# Designing a minibinder against RecF

The target was the DNA replication and repair protein RecF from Bacteroidota.

Target sequence: MAFHLSRLTLFQFRNHREAEVDLGPEVNCFVGPNGVGKTNLLDAVHYLSLAKSYFDPVDSHNILHGEDLFMVQGVMCTAEGDDAILCSVRAGQRKILSRNRKEYDRLADHVGRYPMVMITPYDGQLILEGSEVRRRFLDGLIAQFDRGYLDALIRYNRAMAQRNTMLKRFAEQGGGSLELLEPWDEQLITHGSTVFEVRRTFMQELVPLLALHYAGISAGPEQVALEYRSALEATPLRTLLHQAWDRDRMAGHTTQGVHKDDLVFSINGQPLKRYGSQGQQKTYLIALKLAQFDLTQQRSGQRPILLLDDIFDKIDPQRMRHLLKLLSGQRFGQVLITDTDASRLHAALDGLDLDVRFFHLDHDTPLTREKVERTVA

Starting binder sequence: MSKEDELFDLLEIAVFNRTKEDFEKFKEKVQSVKPSEETKKGLDYLLEVVKIFSGLEEYVEMFRS

Structure prediction before any mutation:
């Protein structure tokens, strides 16, 4: 099912006292100096989709300083007609979300109706931070489409919390036995094995899409890979837990299991973090998020809005053009781009068969409705 | 079943049913039980995984300083 956002209206949202934008169905570029509020426009679109900020989970933090409420409004054009979406937040009150002037009884009925994928410089944390960040990314991708996986993950974490509580007592008081852990160990083994097998199988879908998108953007000779690493690949979890008994008892926590798994990002057989240039790391993350876009569309049947937040900094012009050329295909729907440099976007989009709109932001003038010359091939 | 185990049961119900009532039951129970550090870690991880389902952002804030 296809949809696009045709109008965005902001009132007292972050640094935007007011803003109104008529969007095109394809590429929309918001350009201006850093700090002018370009990212906040994309975050407002995130609010229309998921009823929350991509960046700050506390709704009241997103109210313009000195004020007590914000509103984000949008018109979503669908095959079945226009949907008017309103999200309203007042400090100290519950968030209001409505569709066509009817307030939702359950926010969950809105989620997934207008999906989006956000790509930002802050996604760099997937490369730079510890394995938990990468596990959360992977678990989030799988769990939104696999209820059995989410159940296994919940039960695994429940058992681990109980096991760790007991292990802390053992470490503090001395003693303890494997028999006292057995009920939780059986739960860890059952659900951990499920988590492992589903993660392993999911890589068969994710890795080819990552490689496809990286090649399409880079057009260079380097080859990227993504490897799921788990101790369970070589050794059953029951055996791992048994072997770790003395270590776990002394440490006061569970040191083996799928909660230690990782994803290894590589380029030309070498670790991406150490051997990838800044441009190669950015390209990898963009490709990974485009693989997420593909899986979201395949599993949900909904083509997401693509939000590209300041991703072209320090990307060479050829990679920029290759990425934008991918957007000219029928595969992608509506795209919103933020950047500081309008002229490089114009140059990279020149000659592509796209409806392209440019919106210029400055500190002194509220963003108003604007149309720019369309590019036709 | 401990009071802390109930938190995982309530979270599972809230995530799968996705009703306002179930989310409020989970929120109230977290506030009354005051879970251990190990339970907080497990719940925090799960809340981060499921936050894209919406309606759980208040609980994410609760487990972050």
């Amino acid at each position: 099912m296809a949809f696009h956002l045709s109008r965005l209206t902001l009132f007292q949202f972050r640094n935007h006292r007011e803003a109104e934008v008529d969007l095109g169905p394809e590429v929309n570029c918001f350009v201006g100096p850093n700090g002018v509020g370009k990212t906040n426009l994309l975050d407002a679109v995130h609010y229309l989709s998921l009823a929350k900020s991509y960046f700050d989970p506390v709704d009241s933090h997103n109210i313009l300083h000195g004020e007590d409420l914000f509103m984000v409004q949008g018109v979503m054009c669908t095959a079945e007609g226009d949907d008017a979406i309103l999200c309203s937040v007042r400090a100290g009150q519950r968030k209001i979300l409505s569709r066509n002037r009817k307030e939702y009884d359950r926010l969950a009925d809105h989620v997934g109706r207008y999906p989006m994928v956000m790509i930002t410089p802050y996604d760099g944390q997937l490369i730079l931070e510890g394995s938990e960040v990468r596990r959360r990314f992977l678990d989030g991708l799988i769990a939104q489409f696999d209820r059995g996986y989410l159940d296994a993950l919940i039960r695994y974490n429940r058992a681990m919390a109980q096991r760790n509580t007991m292990l802390k007592r053992f470490a503090e008081q001395g003693g303890g036995s494997l028999e006292l852990l057995e009920p939780w160990d059986e739960q860890l083994i059952t659900h951990g094995s499920t988590v492992f097998e589903v993660r392993r199988t999911f890589m068969q879908e994710l890795v080819p899409l990552l490689a496809l998108h990286y090649a399409g953007i880079s057009a260079g000779p380097e080859q990227v890979a993504l490897e799921y690493r788990s101790a369970l690949e070589a050794t059953p979890l029951r055996t791992l837990l048994h072997q770790a008994w003395d270590r776990d008892r002394m440490a006061g926590h569970t040191t083996q299991g799928v909660h230690k798994d990782d994803l290894v990002f590589s380029i030309n057989g070498q670790p991406l973090k150490r051997y990838g240039s800044q441009g190669q790391q950015k390209t990898y993350l963009i490709a990974l998020k485009l693989a997420q876009f593909d899986l979201t569309q395949q599993r949900s049947g909904q083509r997401p809005i693509l939000l590209l937040d300041d991703i072209f900094d320090k990307i060479d012009p050829q990679r920029m053009r290759h990425l934008l050329k991918l957007l000219s295909g029928q595969r992608f729907g509506q795209v919103l781009i933020t950047d500081t440099d309008a002229s490089r976007l114009h140059a990279a989009l020149d000659g592509l068969d796209l409806d392209v709109r440019f919106f210029h932001l400055d500190h002194d003038t509220p963003l108003t409705r604007e149309k720019v010359e369309r590019t036709v091939a | 079943m401990s009071k802390e185990d109930e938190l995982f049961d309530l979270l599972e119900i809230a995530v799968f049913n996705r009703t306002k009532e179930d989310f409020e039951k989970f929120k109230e129970k977290v506030q009354s039980v005051k879970p251990s550090e190990e339970t907080k870690k497990g719940l925090d991880y799960l809340l981060e995984v499921v936050k894209i389902f919406s309606g759980l952002e208040e609980y994410v804030e609760m487990f972050r300083s």

All structures and binding effects described here were computed, and none has been tested by experiment.

## Helices 1 and 3

The first candidate changed binder glycine 42 to glutamine, in helix 3, where the glycine only grazed target Asn157. With this substitution, the predicted verdict for binding was a large impairment relative to the baseline, the best design so far. No reliable binding position emerged. The helix probably lay too close to the target to accommodate a long side chain.

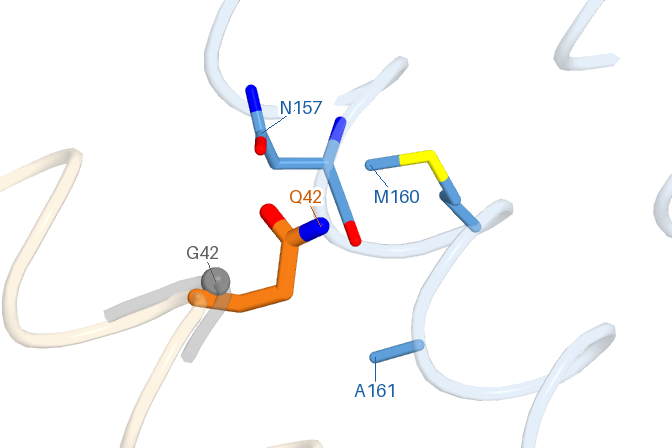
Glycine 42 to glutamine, overlaid on the earlier pose near target Asn157, Met160 and Ala161, with the old residue gray, the new one orange and the target blue. In every panel, a dashed line is a polar contact in that particular model; the text goes by what most predictions agree on, which may be fewer bonds.

Further along helix 3, glutamate 48 to arginine replaced a residue resting against target Arg136. The modeled verdict was strongly unfavorable. The binder's placement became uncertain, plausibly because two positive side chains now faced each other.

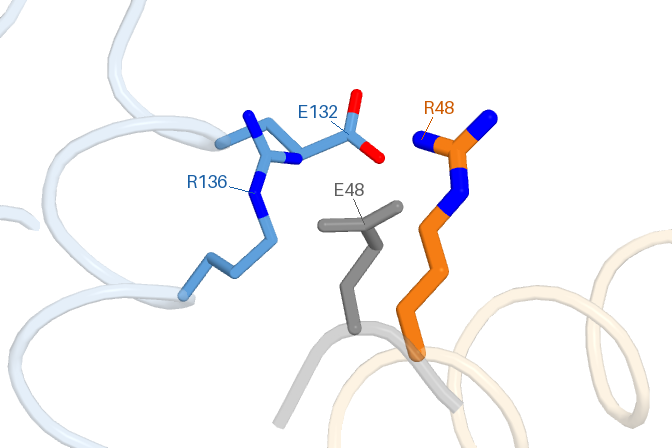
Glutamate 48 to arginine, with target Glu132 and Arg136.

In helix 1, valine 15 to tryptophan altered a residue that just reached target Leu150. This candidate was predicted to be a poorer binder than the baseline. It had no dependable pose, and the large indole ring may not have fitted a space suited to valine.

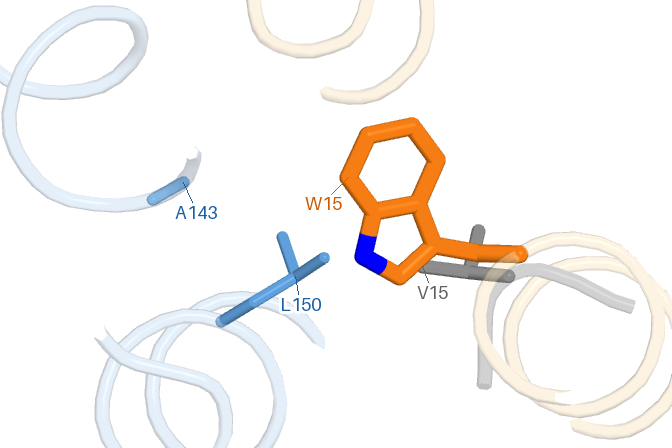
Valine 15 to tryptophan, with target Ala143 and Leu150.

Next door, phenylalanine 16 to isoleucine removed a ring lying against target Arg147, Leu150 and Asp151. The computed verdict was essentially no change, so the baseline stayed. Isoleucine kept only the Arg147 contact. Binder Val50 lost target Leu150, while binder Glu12 settled against target Asp151. The ring itself appeared dispensable.

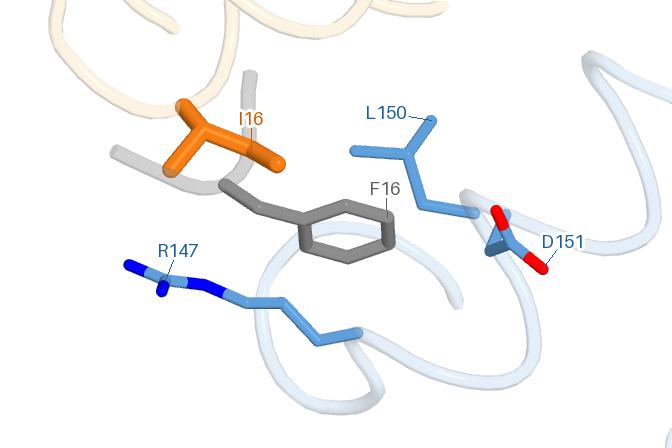
Phenylalanine 16 to isoleucine, with target Arg147, Leu150 and Asp151.

## The loop after helix 3 and the helical face

Glycine 55 to proline changed a binder loop residue with no lasting target contact. The predicted verdict was favorable, and this candidate became the baseline. Proline nestled against target Leu107 and Val111, and its backbone formed a hydrogen bond with target Lys95. Binder Ser54 gained a backbone hydrogen bond to target Lys52 and binder Val60 met target Pro57, although binder Val49 left target Leu153. Proline likely both stiffened the loop and covered a hydrophobic patch.

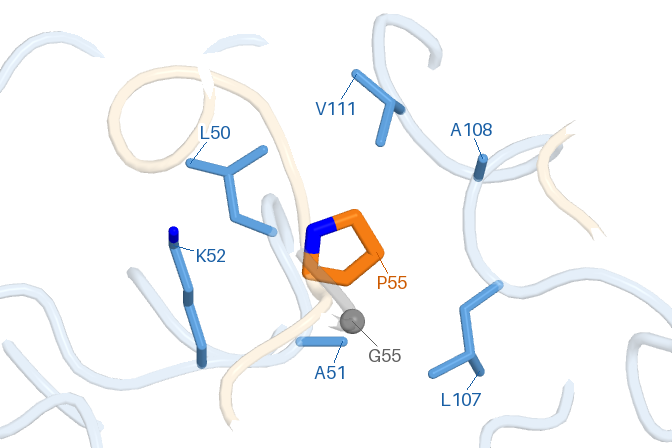
Glycine 55 to proline, with the old binder overlaid on the new pose near target Lys52, Leu107 and Val111.

Back in helix 3, leucine 46 to phenylalanine enlarged a side chain seated among target Leu153, Ile154 and Asn157. The candidate was expected to bind far more poorly than the baseline. Its complex could not be modeled with confidence, suggesting that this site needed the right shape as well as hydrophobicity.

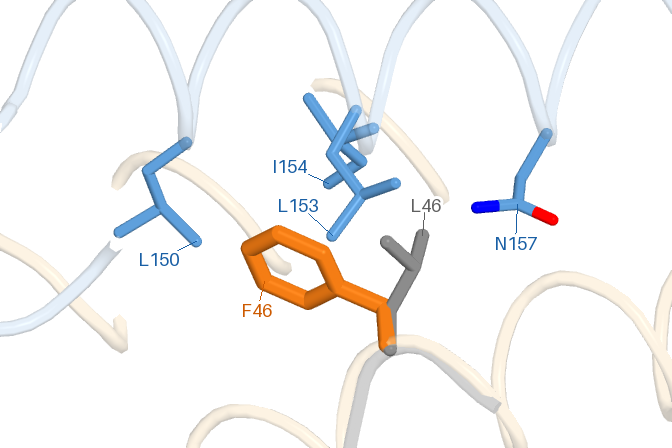
Leucine 46 to phenylalanine, with target Leu150, Leu153, Ile154 and Asn157.

Aspartate 9 to lysine, in helix 1, reversed the charge of a residue that formed a salt bridge with target Arg158. The predicted verdict was impairment. Lysine found no stable partner, and losing the attraction to the arginine probably accounted for the decline.

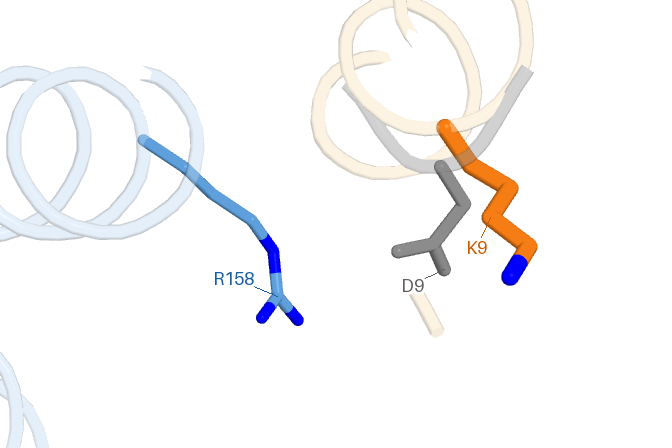
Aspartate 9 to lysine, with target Arg158.

In the loop, serine 54 to histidine replaced the residue with the backbone hydrogen bond to target Lys52. The modeled verdict was neutral, and serine was retained. Histidine preserved that bond and reached target Ala108 and Val111. However, binder Pro55 lost its bond to target Lys95, and binder Val60 lost target Pro57. The gains and losses may have canceled.

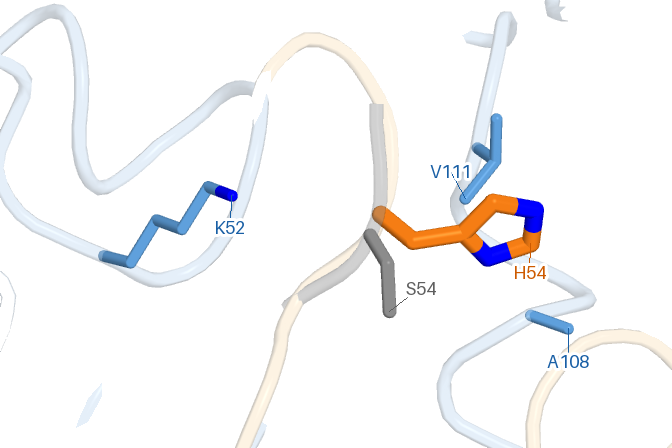
Serine 54 to histidine, with target Lys52, Ala108 and Val111.

Phenylalanine 53 to aspartate, at the end of helix 3, exchanged a ring that leaned on target Ala143, Gln144 and Leu150. The result was predicted to be a much poorer binder than the baseline. No trustworthy pose remained. A short, charged side chain would likely leave this largely nonpolar surface uncovered and be costly to bury.

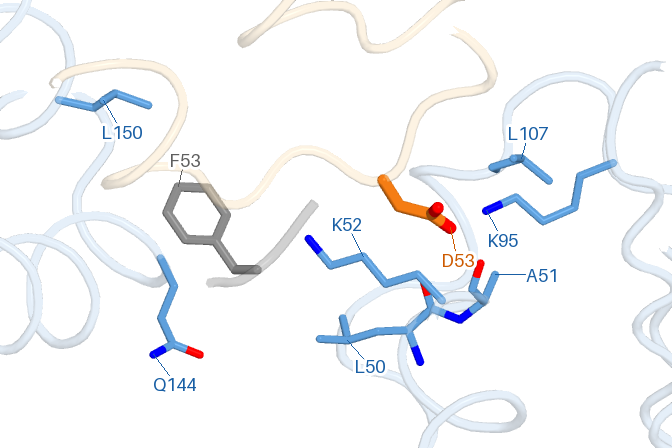
Phenylalanine 53 to aspartate, overlaid on the earlier pose near target Lys52, Leu107, Gln144 and Leu150.

Toward the other end of that helix, glutamate 38 to tyrosine replaced a residue touching target Ala161 and Asn164 and forming a salt bridge with target Lys168. The computed verdict was severe impairment. The binding arrangement became unreliable, perhaps because tyrosine added bulk while giving up the charge pair.

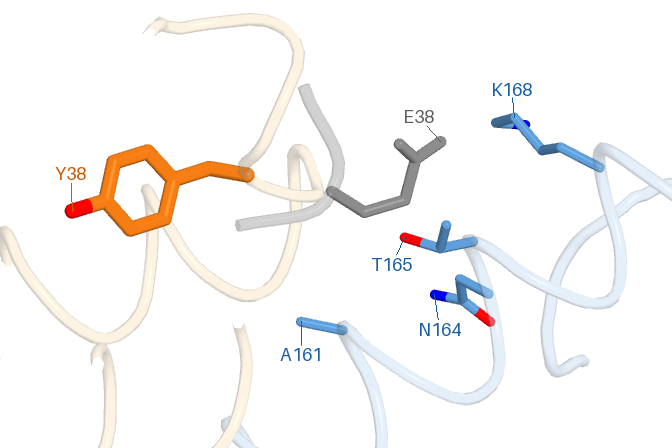
Glutamate 38 to tyrosine, overlaid on the earlier pose near target Ala161, Asn164, Thr165 and Lys168.

## The interface rim and helix 1

Arginine 18 to glutamine changed a residue in the loop after helix 1 that rested on target Ala108. The predicted verdict was strongly favorable, and the substitution joined Pro55 in the baseline. Glutamine touched the same alanine, so the contacts did not explain the gain. Removing a positive charge near target Arg106 was one possible reason.

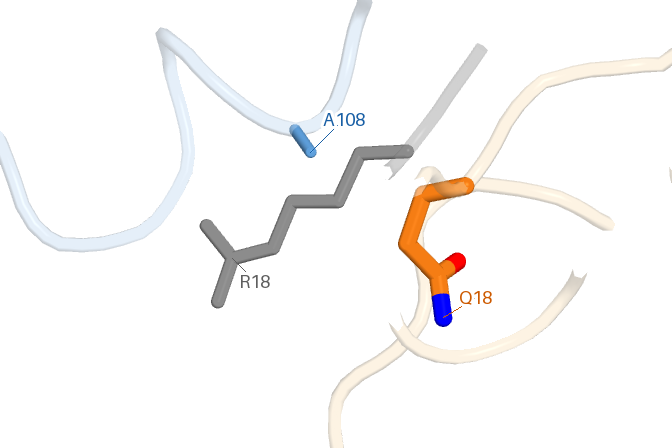
Arginine 18 to glutamine, with target Ala108.

In helix 1, glutamate 12 to leucine removed an acid that lay against target Ile154 and close to the similarly charged target Asp151. This candidate was expected to bind much more poorly than the baseline. Leucine contacted both residues, and binder Phe53 regained a contact with target Leu150, so the contacts offered no clear explanation. The acid may have suited nearby target Arg155, its salt bridge partner in the starting design.

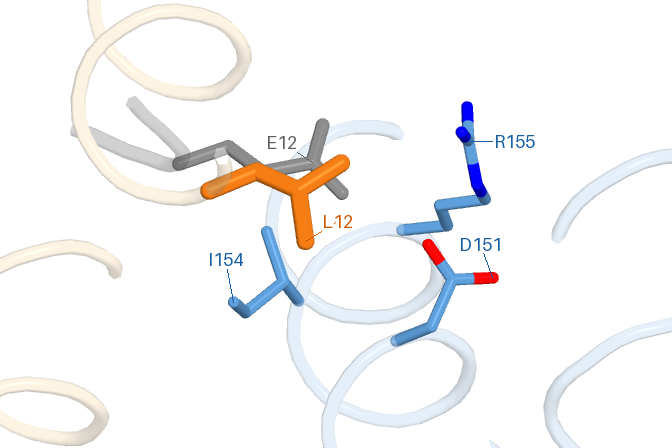
Glutamate 12 to leucine, with target Asp151, Ile154 and Arg155.

Binder glutamate 57 to glycine removed a side chain in helix 4. The glutamate had touched target Pro57, Val58 and Asp59, forming a hydrogen bond with the aspartate's backbone while sitting near its negative charge. The modeled verdict was improvement, and this candidate became the baseline. Glycine only brushed target Lys52 and Pro57, but binder Val50 regained target Leu150 and binder Glu61 met target Pro57. Relief from repulsion or crowding probably outweighed the lost hydrogen bond.

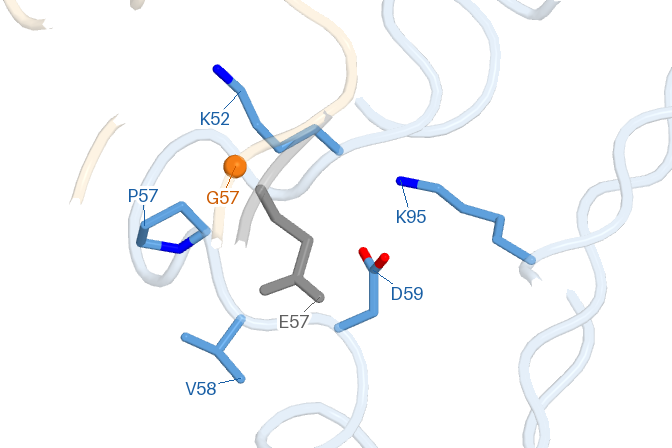
Binder glutamate 57 to glycine, with target Lys52, Pro57, Val58 and Asp59.

In helix 2, lysine 20 to glutamate reversed a charge that scarcely reached target Arg94. The predicted verdict was neutral, and lysine stayed. Glutamate lay against the arginine and formed a salt bridge, while binder Phe16 lost a backbone hydrogen bond to target Arg147. That loss may have offset the gain, or a salt bridge at the rim may simply have contributed little.

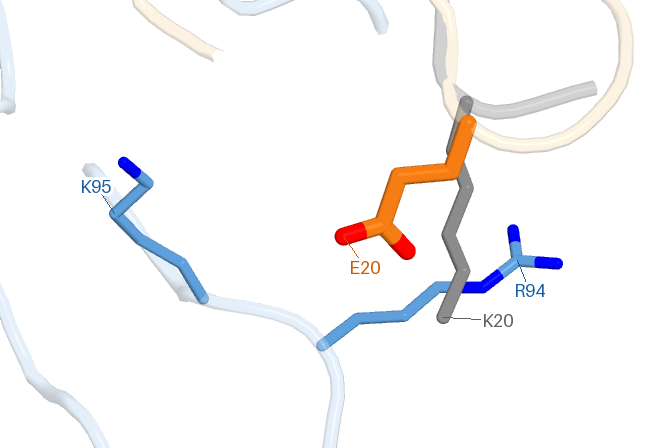
Lysine 20 to glutamate, with target Arg94 and Lys95.

Valine 15 to threonine placed a hydroxyl group in helix 1, where valine lightly touched target Leu150 and Ile154. The candidate was predicted to be a far poorer binder than the baseline. Threonine held no persistent target contact, and the binder shifted. Binder Asp5 left target Gln162, binder Val50 left target Leu150, and the salt bridge from binder Glu38 to target Lys168 disappeared. Together with the tryptophan result, this suggested a need for both small size and nonpolar character, perhaps to support the binder's own packing.

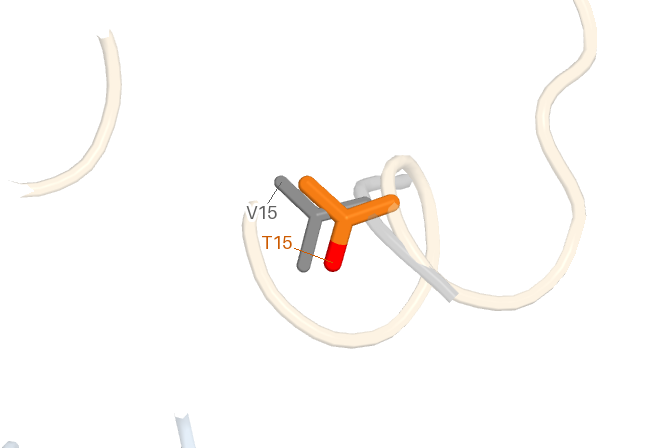
Valine 15 to threonine, with the old binder overlaid on the new pose and no target residue near enough to draw.

## What RecF wants from a binder

The best design combined glycine 55 to proline, arginine 18 to glutamine and glutamate 57 to glycine. Its interface was modeled with confidence, and its predicted binding was far better than that of the starting design.

Final binder sequence: MSKEDELFDLLEIAVFNQTKEDFEKFKEKVQSVKPSEETKKGLDYLLEVVKIFSPLGEYVEMFRS

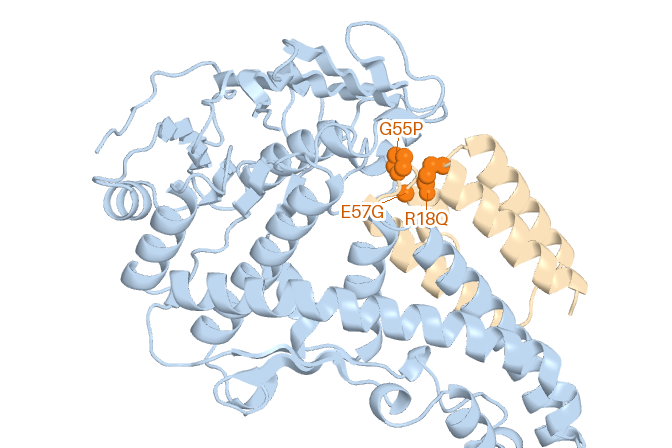
The whole final complex, with the target pale blue, the binder pale orange and the substituted side chains as orange spheres.

The predictions favored a closely fitted nonpolar center, with binder Leu46 against target Leu153 and Ile154, and binder Phe53 against target Ala143 and Gln144. They preferred glycine at binder position 42 and valine at 15, whereas 16 accepted either phenylalanine or isoleucine. Binder Phe8 and Tyr45 also made contacts but were never varied.

Around this center, the models favored binder acids facing target bases: Asp9 with Arg158, Glu38 with Lys168, and Glu48 with Arg136. Binder Glu12 was also worth keeping, despite its acidic neighbor. At the rim, they preferred binder Pro55 on target Leu107 and Val111, neutral glutamine at 18, and glycine over an acid at 57, near target Asp59.

The predictions argued against extra bulk at binder positions 15, 42 and 46, polar replacements at 15 and 53, and loss of the favored acids. Added contacts alone, as at 20 and 54, did not ensure better predicted binding.